# An antibody Fv against a helical surface of NusA

The binder covered a mostly helical surface of the probable transcription termination protein NusA from Halococcus morrhuae. This surface comprised a helix near the N terminus, the end of a second helix and their adjoining loops. Every structure here was generated by a model, and every effect on binding was computed from those structures rather than measured.

Target sequence: MRVTLSDTALRHIALFEDVTGASAVDCLVDDDRVCFLVATGEMSDAIGPDGTTVEQVEERLDKRVSLVENADTAELFVANALAPAVVHNVTISENASTVAYAEVDRADTGVAIGRDGETIETARRLAERQFDIDDIELA

Starting Fv: VH: EVQLVQSGAEVKKPGSSVKVSCKASGYTFSRYNIGWVRQAPGQGLEWMGYIIPSLGRTRYAQKFQGRVTITADESTTTAYMELSGLTSDDTAVYYCAREYYGSGFDYWGQGTTVTVSS VL: EIVLTQSPDFQSVTPKEKVTITCRASQAIETYLHWYQQKPDQPPKLLIKYAQKSISGVPSRFSGSGSGTDFTLTINGLEAEDAGTYYCQQTYETPATFGPGTKVDIK

Predicted starting complex, target first:
């Protein structure tokens, strides 16, 4: 499955790859933040020792950077997108629309939503782009 | 060895078209973009446009929109730039150059001199 | 369209001295700024990418700094072979414009 990447997303991915040595398969670009969908198994390269590598990317882009690890299944993908929130289970319902129901640890509901809803909104955008999931609901 | 080899110099009349070729070798052609930059005598560098060969995606400077067409042939690893409606203001050396998505042009062709005169 | 300006337009420098060239963008371009050297009758040569990243095969006397709108190329200990014209280029947005150039001569 291949998503369409804007010119800006392609340039940010190229810079990300140059700085980190990790691969990104998608990139969401906003005015003050960027999210990279990192290739499976490459998160440690992207983050670097004590987060220093991803901090270099933030410095170069002058934007906050978040990272989501790619996954082969929709369920694992949704759980990854809500990290670091503890997700106990994800169930995909395919009725009139496709909805992912994420069972998040009660203590982590705020983490899963994120400041101003940024985490859950990013997760929804990536899930739609990569798996055609229409919504994510926290249970 | 990465190489970009361009077609030879051309003398053109006003109103005609020119098509410059850029043969790439020494790397995986589909992984890099090819950009075109021109330089009029005694002047600076002017970005014209680029192509992403794997996507067939092109972008042109507004100044050239409607007159320039950039194409690529992956089977021959060759890029082309065609400029139509030539005037004396188009007299320049035309370069092709390789880049990885906005990382700068790391390899350049030798340049193709196009002279437009009546 | 992003306009790049360079300063100075021209610089005549004694060998072994330090050369400083500035490039200023009309809007913030993050680190998407690259430096090139062009000698007469030759294509440009990439010296620095992403404002400060070194290119293999380019002498270590060439360094770059800056982000946002203000960028600097430094040649620390000018050699005779460094004479030529230096261009900055932004790749933040299309068209990927160049600066007007700074000519460096040996005094």
């Amino acid at each position: 499955m291949r998503v369409t990447l804007s010119d800006t997303a392609l340039r940010h991915i190229a810079l990300f790859e140059d700085v980190t040595g990790a691969s990104a398969v998608d990139c969401l670009v906003d005015d003050d933040r960027v999210c990279f969908l990192v290739a499976t198994g490459e998160m440690s390269d992207a983050i670097g020792p004590d987060g220093t590598t991803v901090e270099q990317v933030e410095e170069r882009l002058d934007k906050r950077v978040s990272l989501v690890e790619n996954a082969d299944t929709a369920e694992l993908f949704v759980a990854n997108a809500l990290a670091p929130a503890v997700v106990h289970n994800v169930t995909i319902s395919e009725n009139a629309s496709t909805v992912a129901y994420a069972e998040v640890d009660r203590a982590d509901t705020g983490v899963a939503i994120g400041r101003d809803g940024e985490t859950i909104e990013t997760a929804r955008r990536l899930a739609e782009r990569q798996f055609d999931i229409d919504d994510i609901e926290l249970a | 060895e990465v190489q970009l080899v361009q077609s030879g110099a051309e003398v053109k009349k006003p109103g005609s078209s020119v098509k410059v070729s850029c043969k790439a070798s020494g790397y995986t052609f589909s992984r890099y973009n090819i950009g075109w930059v021109r330089q009029a005598p005694g002047q600076g560098l002017e970005w014209m446009g680029y192509i992403i060969p794997s996507l067939g995606r092109t972008r042109y400077a507004q100044k050239f929109q409607g007159r320039v067409t950039i194409t690529a042939d992956e089977s021959t690893t060759t890029a082309y730039m065609e400029l139509s409606g030539l005037t004396s203001d188009d007299t320049a050396v035309y370069y092709c150059a390789r880049e990885y998505y906005g990382s700068g042009f790391d390899y350049w062709g030798q340049g193709t001199t196009v002279t437009v005169s009546s | 369209e992003i306009v790049l300006t360079q300063s100075p337009d021209f610089q005549s420098v004694t060998p072994k001295e330090k050369v400083t060239i500035t490039c200023r963008a009309s809007q913030a371009i993050e680190t998407y700024l690259h430096w090139y050297q062009q000698k007469p009758d030759q294509p440009p040569k990439l010296l620095i990418k992403y404002a400060q990243k070194s290119i293999s095969g380019v002498p270590s006397r060439f360094s770059g700094s800056g982000s946002g709108t203000d960028f600097t190329l430094t040649i620390n200990g000018l050699e005779a072979e460094d004479a030529g014209t230096y261009y900055c280029q932004q790749t933040y947005e299309t068209p990927a414009t160049f600066g007007p150039g700074t000519k460096v001569d040996i005094k």

Residues were numbered sequentially along each chain, not by an antibody scheme. Those marked heavy or light belong to the binder, and the others to NusA.

In the starting model, the heavy chain met L5, D7, L10, A14 and E17, while the light chain covered R11, H12, L15, D18, R60, L61 and K63. Each variant was built on and compared with the reference, meaning the best design up to that point.

## The CDR3 loops around R11

Heavy G102Y, in CDR-H3, was predicted to bind much more weakly. The glycine had only grazed R11, and with tyrosine the Fv could not be placed reliably. The loop may need glycine's small size or backbone freedom.

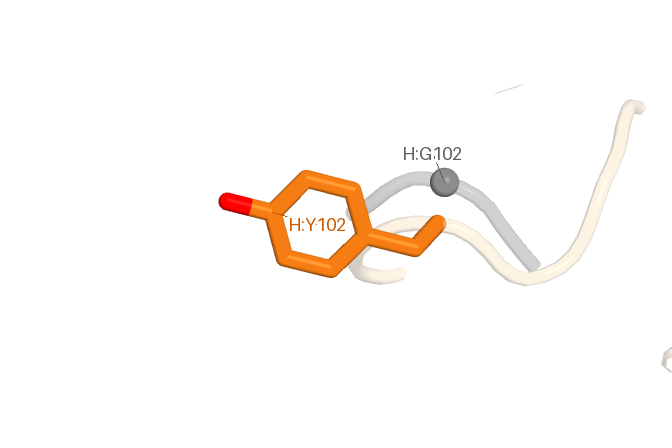
Heavy G102Y is shown with the old residue gray and the new one orange; target residues, blue in other close-ups, are too distant to appear. These views use one predicted model apiece and draw its polar contacts as dashes; only those that persist from model to model count as bonds in the text.

With light A96L, in CDR-L3, the modelled interface also deteriorated sharply. The alanine had made no consistent target contact, and the leucine variant gave no dependable complex, so contacts did not explain the loss.

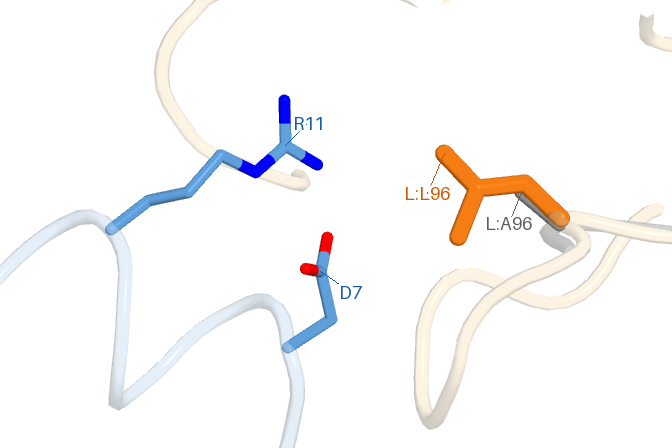
Light A96L is shown with target D7 and R11.

Light A96E weakened the modelled interaction. An acid replacing the non-contacting alanine could in principle have paired with nearby R11, but no trustworthy binding arrangement emerged.

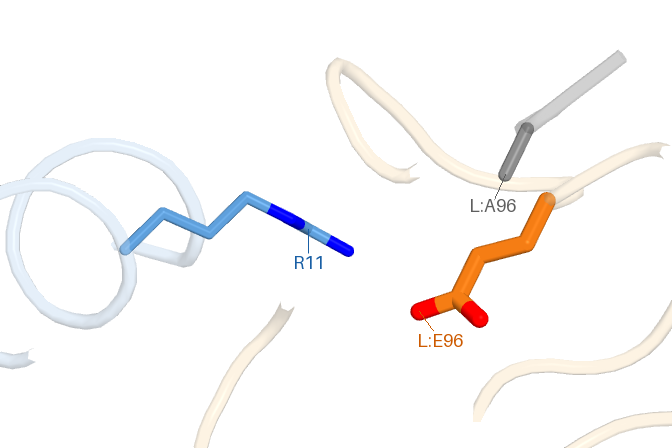
Light A96E is shown beside target R11.

Light A96Y was predicted to bind more tightly and became the reference. Unlike alanine, the tyrosine lay against R11. An aromatic ring offers arginine a flat face, which may explain why it suited a position where leucine and glutamate did not. Elsewhere, light T31 gained contact with L15 and lost its hydrogen bond to the R60 backbone.

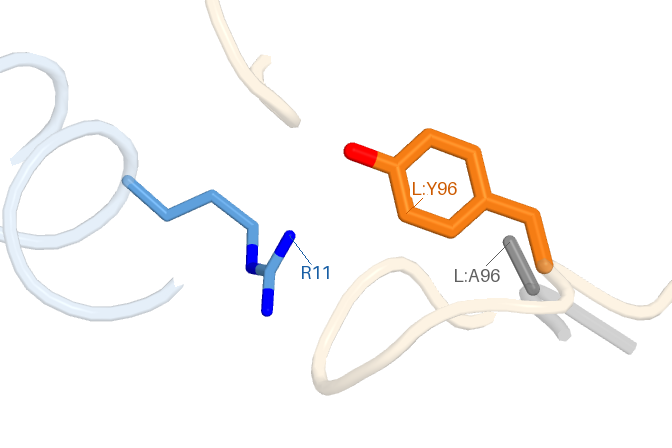
Light A96Y is shown beside target R11.

## CDR-H2 and the light chain along the N-terminal helix

Heavy R57D, in CDR-H2, was expected to be a much weaker binder. The arginine had formed a salt bridge with D7 and a hydrogen bond to the L5 backbone, whereas the variant had no well-defined placement. Aspartate was probably too short to reach that backbone and would repel D7.

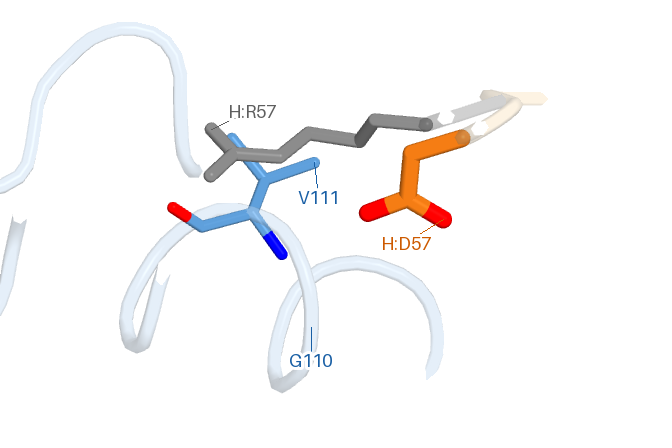
Heavy R57D is shown with target G110 and V111, the old binder superposed on the new.

Light Y32W, in CDR-L1, made the modelled interaction far weaker. The tyrosine had nestled against R11, H12 and L61, hydrogen bonding to H12 and the R11 backbone. Tryptophan yielded no reliable complex, plausibly because it is larger and lacks the hydroxyl.

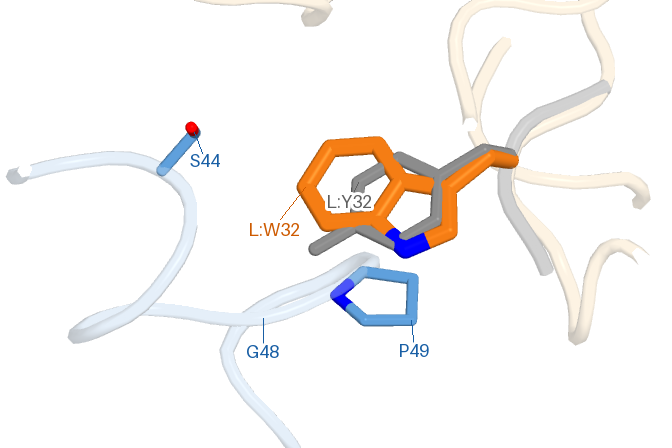
Light Y32W is shown with target S44, G48 and P49, the old binder superposed on the new.

When heavy R59S in CDR-H2 was combined with light T31Y in CDR-L1, the modelled interface deteriorated greatly. The arginine had supplied a second salt bridge to D7, and the threonine had rested on L15 and R60. The new orientation was uncertain, and lost charge, added bulk or both could have been responsible.

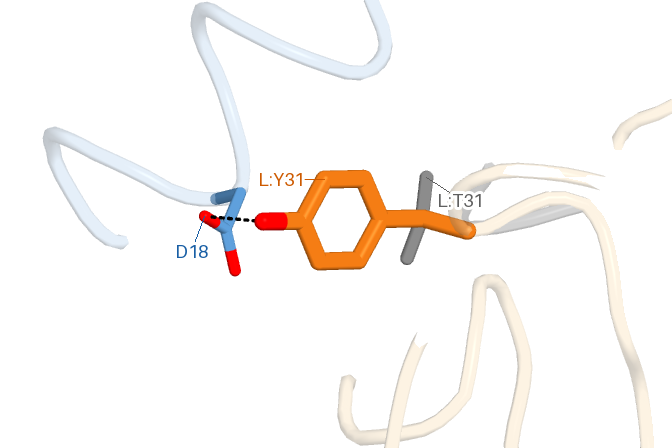
Light T31Y is shown with target D18.

Light T31S with light T91S, in CDR-L3, strengthened the modelled interaction, and both mutations were carried forward. Light S31 gave up the L15 contact but stayed against R60 and formed two hydrogen bonds to its backbone, one from its own main chain. Light S91 kept the backbone hydrogen bond to R11. Removing methyl groups may have let the loops settle closer, although neither mutation was tested alone.

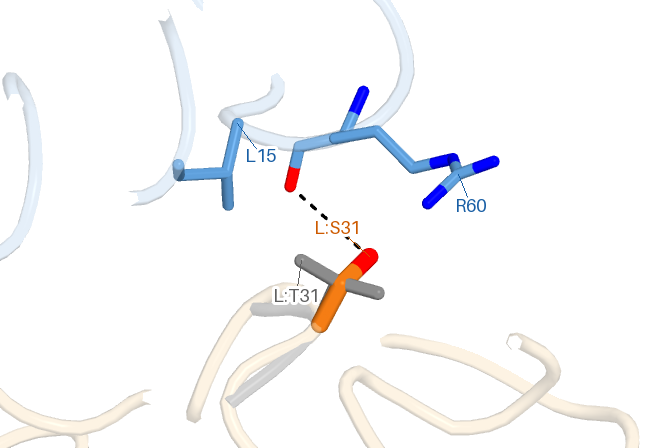
Light T31S is shown with target L15 and R60.

Light S91F was predicted to bind far more weakly. The Fv adopted a different orientation, in which this residue's backbone bonded to T8 instead of R11. The original arrangement apparently had no room for a phenyl ring.

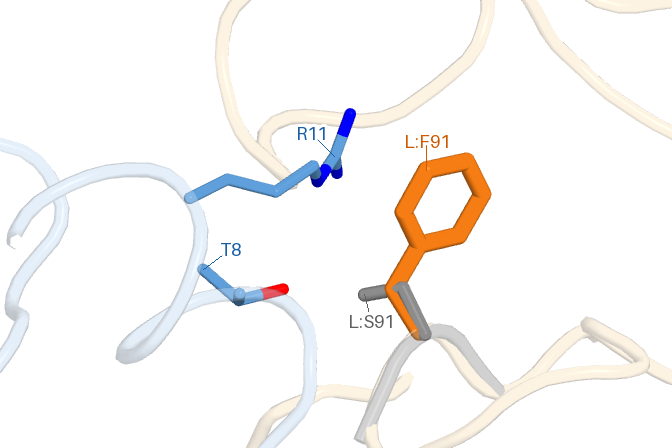
Light S91F is shown with target T8 and R11.

Pairing light S31K with light S91T gave a much weaker modelled interaction. The serines had been hydrogen bonded to R60 and R11, respectively, and their replacements left no credible complex. Because earlier references had tolerated light T91, a long, positive lysine beside R60 was the likelier cause, though it was not isolated.

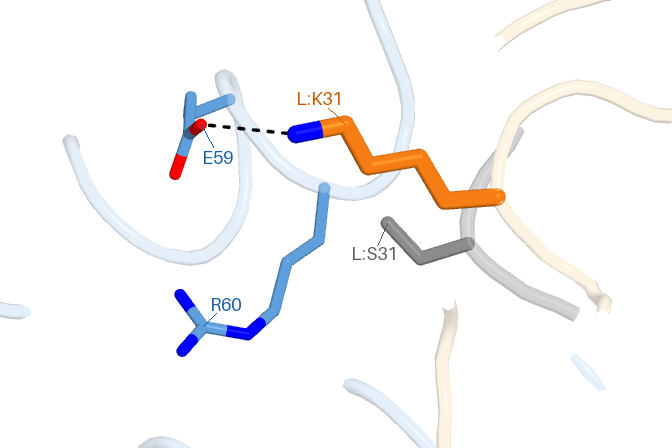
Light S31K is shown with target E59 and R60.

## CDR-L2 and CDR-H3

With light Q52S, in CDR-L2, the modelled interface deteriorated. The glutamine had leaned on R60, whereas serine hydrogen bonded to it. Light Y50 added hydrogen bonds to R60 and the L15 backbone, and light K53 came to rest against D18. These gains left the decline unexplained.

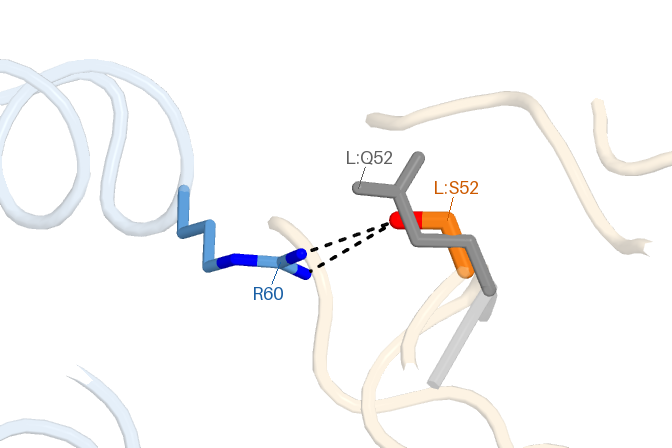
Light Q52S is shown beside target R60.

Heavy Y101W, in CDR-H3, was expected to be a far weaker binder. The tyrosine had covered L10, and no dependable placement was found with tryptophan. The fit over this hydrophobic side chain may have been too close for a larger ring.

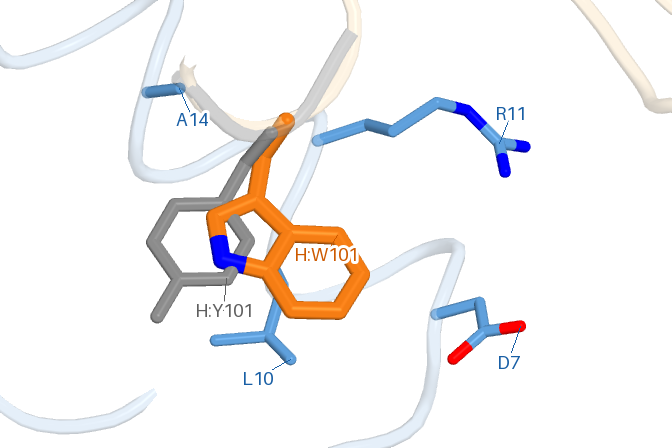
Heavy Y101W is shown with target D7, L10, R11 and A14.

Light Q52N improved the modelled interface and entered the reference. Asparagine replaced glutamine's packing against R60 with a hydrogen bond, and the light Y50 backbone also bonded to R60. Light K53 settled against D18, although close to the like charge of R60. Serine had produced similar contacts with the opposite outcome, so a preference for a short amide was only a tentative explanation.

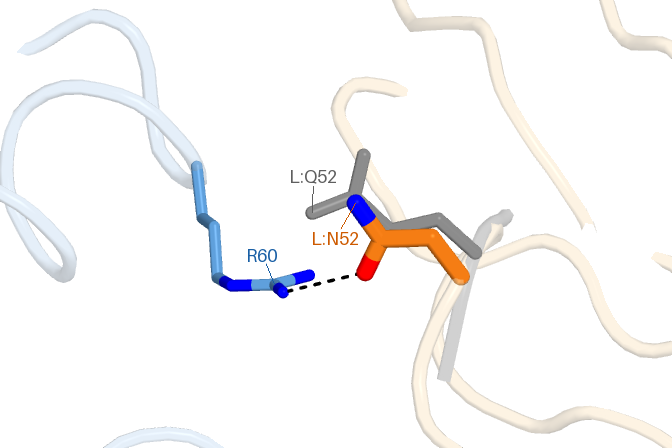
Light Q52N is shown beside target R60.

Light K53Y in CDR-L2, together with light S91W, was predicted to bind much more weakly. The lysine's salt bridge with D18 and packing against D18 and R60 gave way to a hydrogen bond to the D18 backbone. The tryptophan lost the bond to R11 and scarcely reached it. Light E30 also left L61, and light S31 lost its main-chain bond with R60. Either mutation could have contributed, though the result agreed with the poor tolerance of light F91.

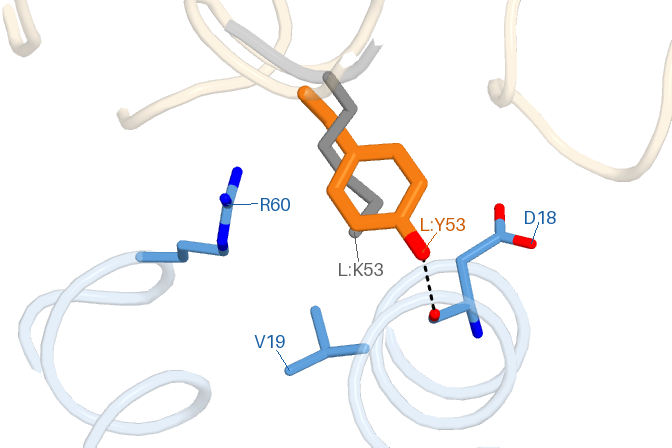
Light K53Y is shown with target D18, V19 and R60.

## CDR-L1 and the charged edges of the site

Heavy Y100R in CDR-H3, with light E30L in CDR-L1, left predicted binding essentially unchanged, and the reference was retained. The tyrosine's contact with A14 and hydrogen bond to E17 were exchanged for a salt bridge with E17, while leucine lay against L61 as glutamate had. Heavy Y101 gained contact with R11 and A14. Light S31 traded its packing and backbone bonds at R60 for a different hydrogen bond to that residue. Gains and losses may have cancelled.

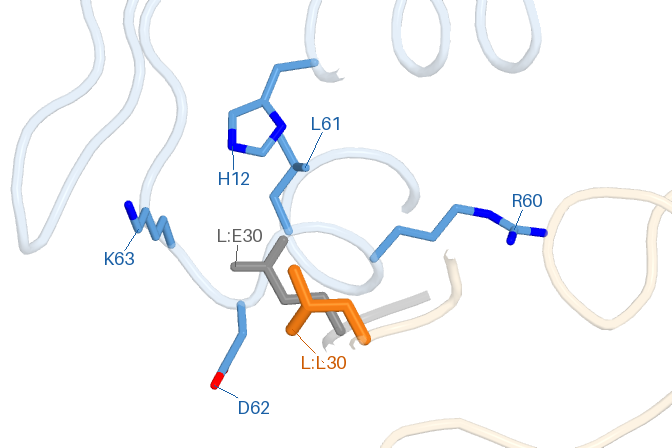
Light E30L is shown with target H12 and R60 through K63.

For light E30S with the framework mutation light K49N, the modelled interaction became far weaker. The glutamate had contacted L61 and the lysine had formed a salt bridge with D18, but the variant could not be positioned with confidence. Loss of that bridge was a plausible cause, although the two effects were not separated.

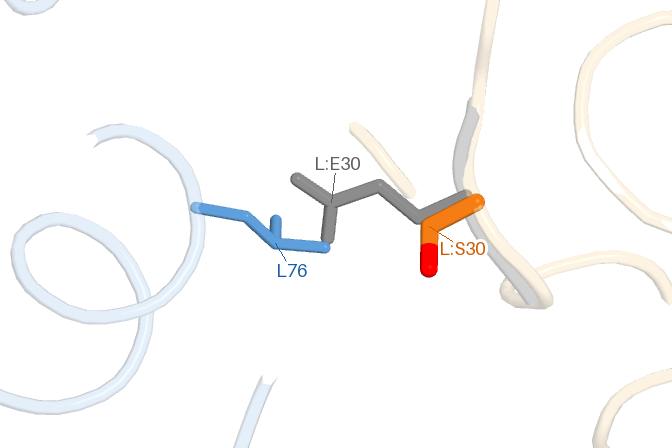
Light E30S is shown with target L76, the old binder superposed on the new.

The variant carrying light A28R and light E30G, both in CDR-L1, was expected to be a stronger binder and became the reference. Where alanine had made no lasting contact, arginine formed a salt bridge with D62. Glycine gave up the L61 contact and only brushed R60 and D62. Heavy R59 gained packing against D7, and light Y96 recovered its contact with R11, which had lapsed in the preceding reference. A more positive loop probably suited acidic D62, but the benefit could be assigned only to the pair.

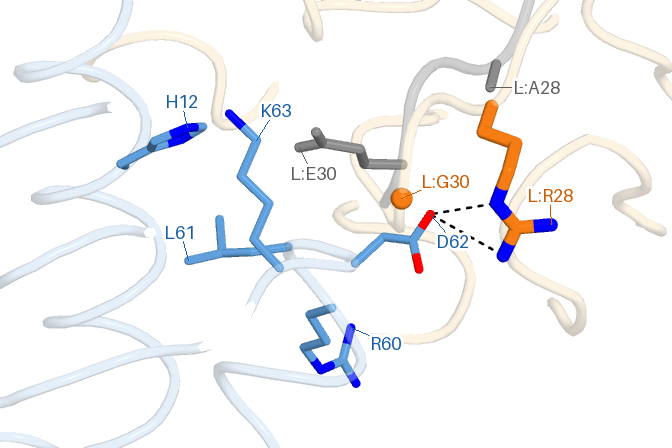
Light E30G and light A28R are shown with target H12 and R60 through K63.

## The whole interface

This last variant was the best overall and was predicted to bind much more tightly than the start, with a confidently modelled interface. It carried the light-chain mutations A28R, E30G, T31S, Q52N, T91S and A96Y, and an unchanged heavy chain.

Final Fv: VH: EVQLVQSGAEVKKPGSSVKVSCKASGYTFSRYNIGWVRQAPGQGLEWMGYIIPSLGRTRYAQKFQGRVTITADESTTTAYMELSGLTSDDTAVYYCAREYYGSGFDYWGQGTTVTVSS VL: EIVLTQSPDFQSVTPKEKVTITCRASQRIGSYLHWYQQKPDQPPKLLIKYANKSISGVPSRFSGSGSGTDFTLTINGLEAEDAGTYYCQQSYETPYTFGPGTKVDIK

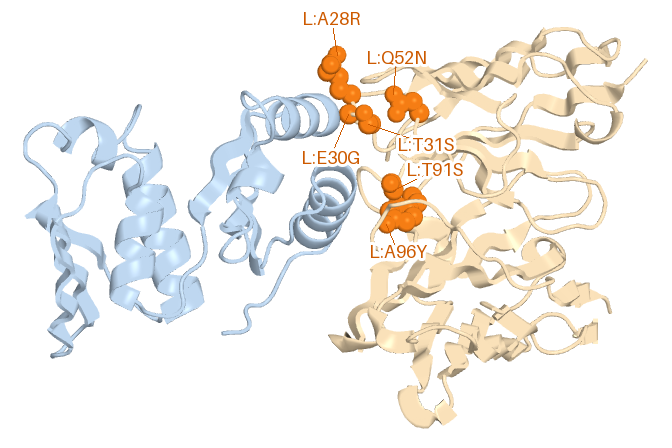
The final complex is shown with NusA pale blue, the Fv pale orange and side chains that differ from the start as orange spheres.

The predictions favored aromatic side chains over the N-terminal helix, flanked by positive charges facing the target's acids. Tyrosines provided the cover: light Y32 on R11, H12, L15 and L61, light Y96 on R11, light Y50 on L15 and D18, heavy Y101 on L10, and heavy Y100 on A14. Heavy Y50 hydrogen bonded to D7 and R11. Around them, heavy R57 and heavy R59 paired with D7, light K49 and light K53 with D18, and light R28 with D62.

Near R11 and R60, the models preferred compact residues that allowed hydrogen bonding, often through the backbone: serine at light 31 and light 91, and asparagine at light 52. They disfavored tyrosine in place of heavy G102, large rings at light 91, tryptophan at light 32 or heavy 101, leucine or glutamate at light 96, and serine at light 52. Variants that enlarged light 31 or removed a positive partner of D7 or D18 were also predicted to bind much more weakly, although only heavy R57D tested such a change alone.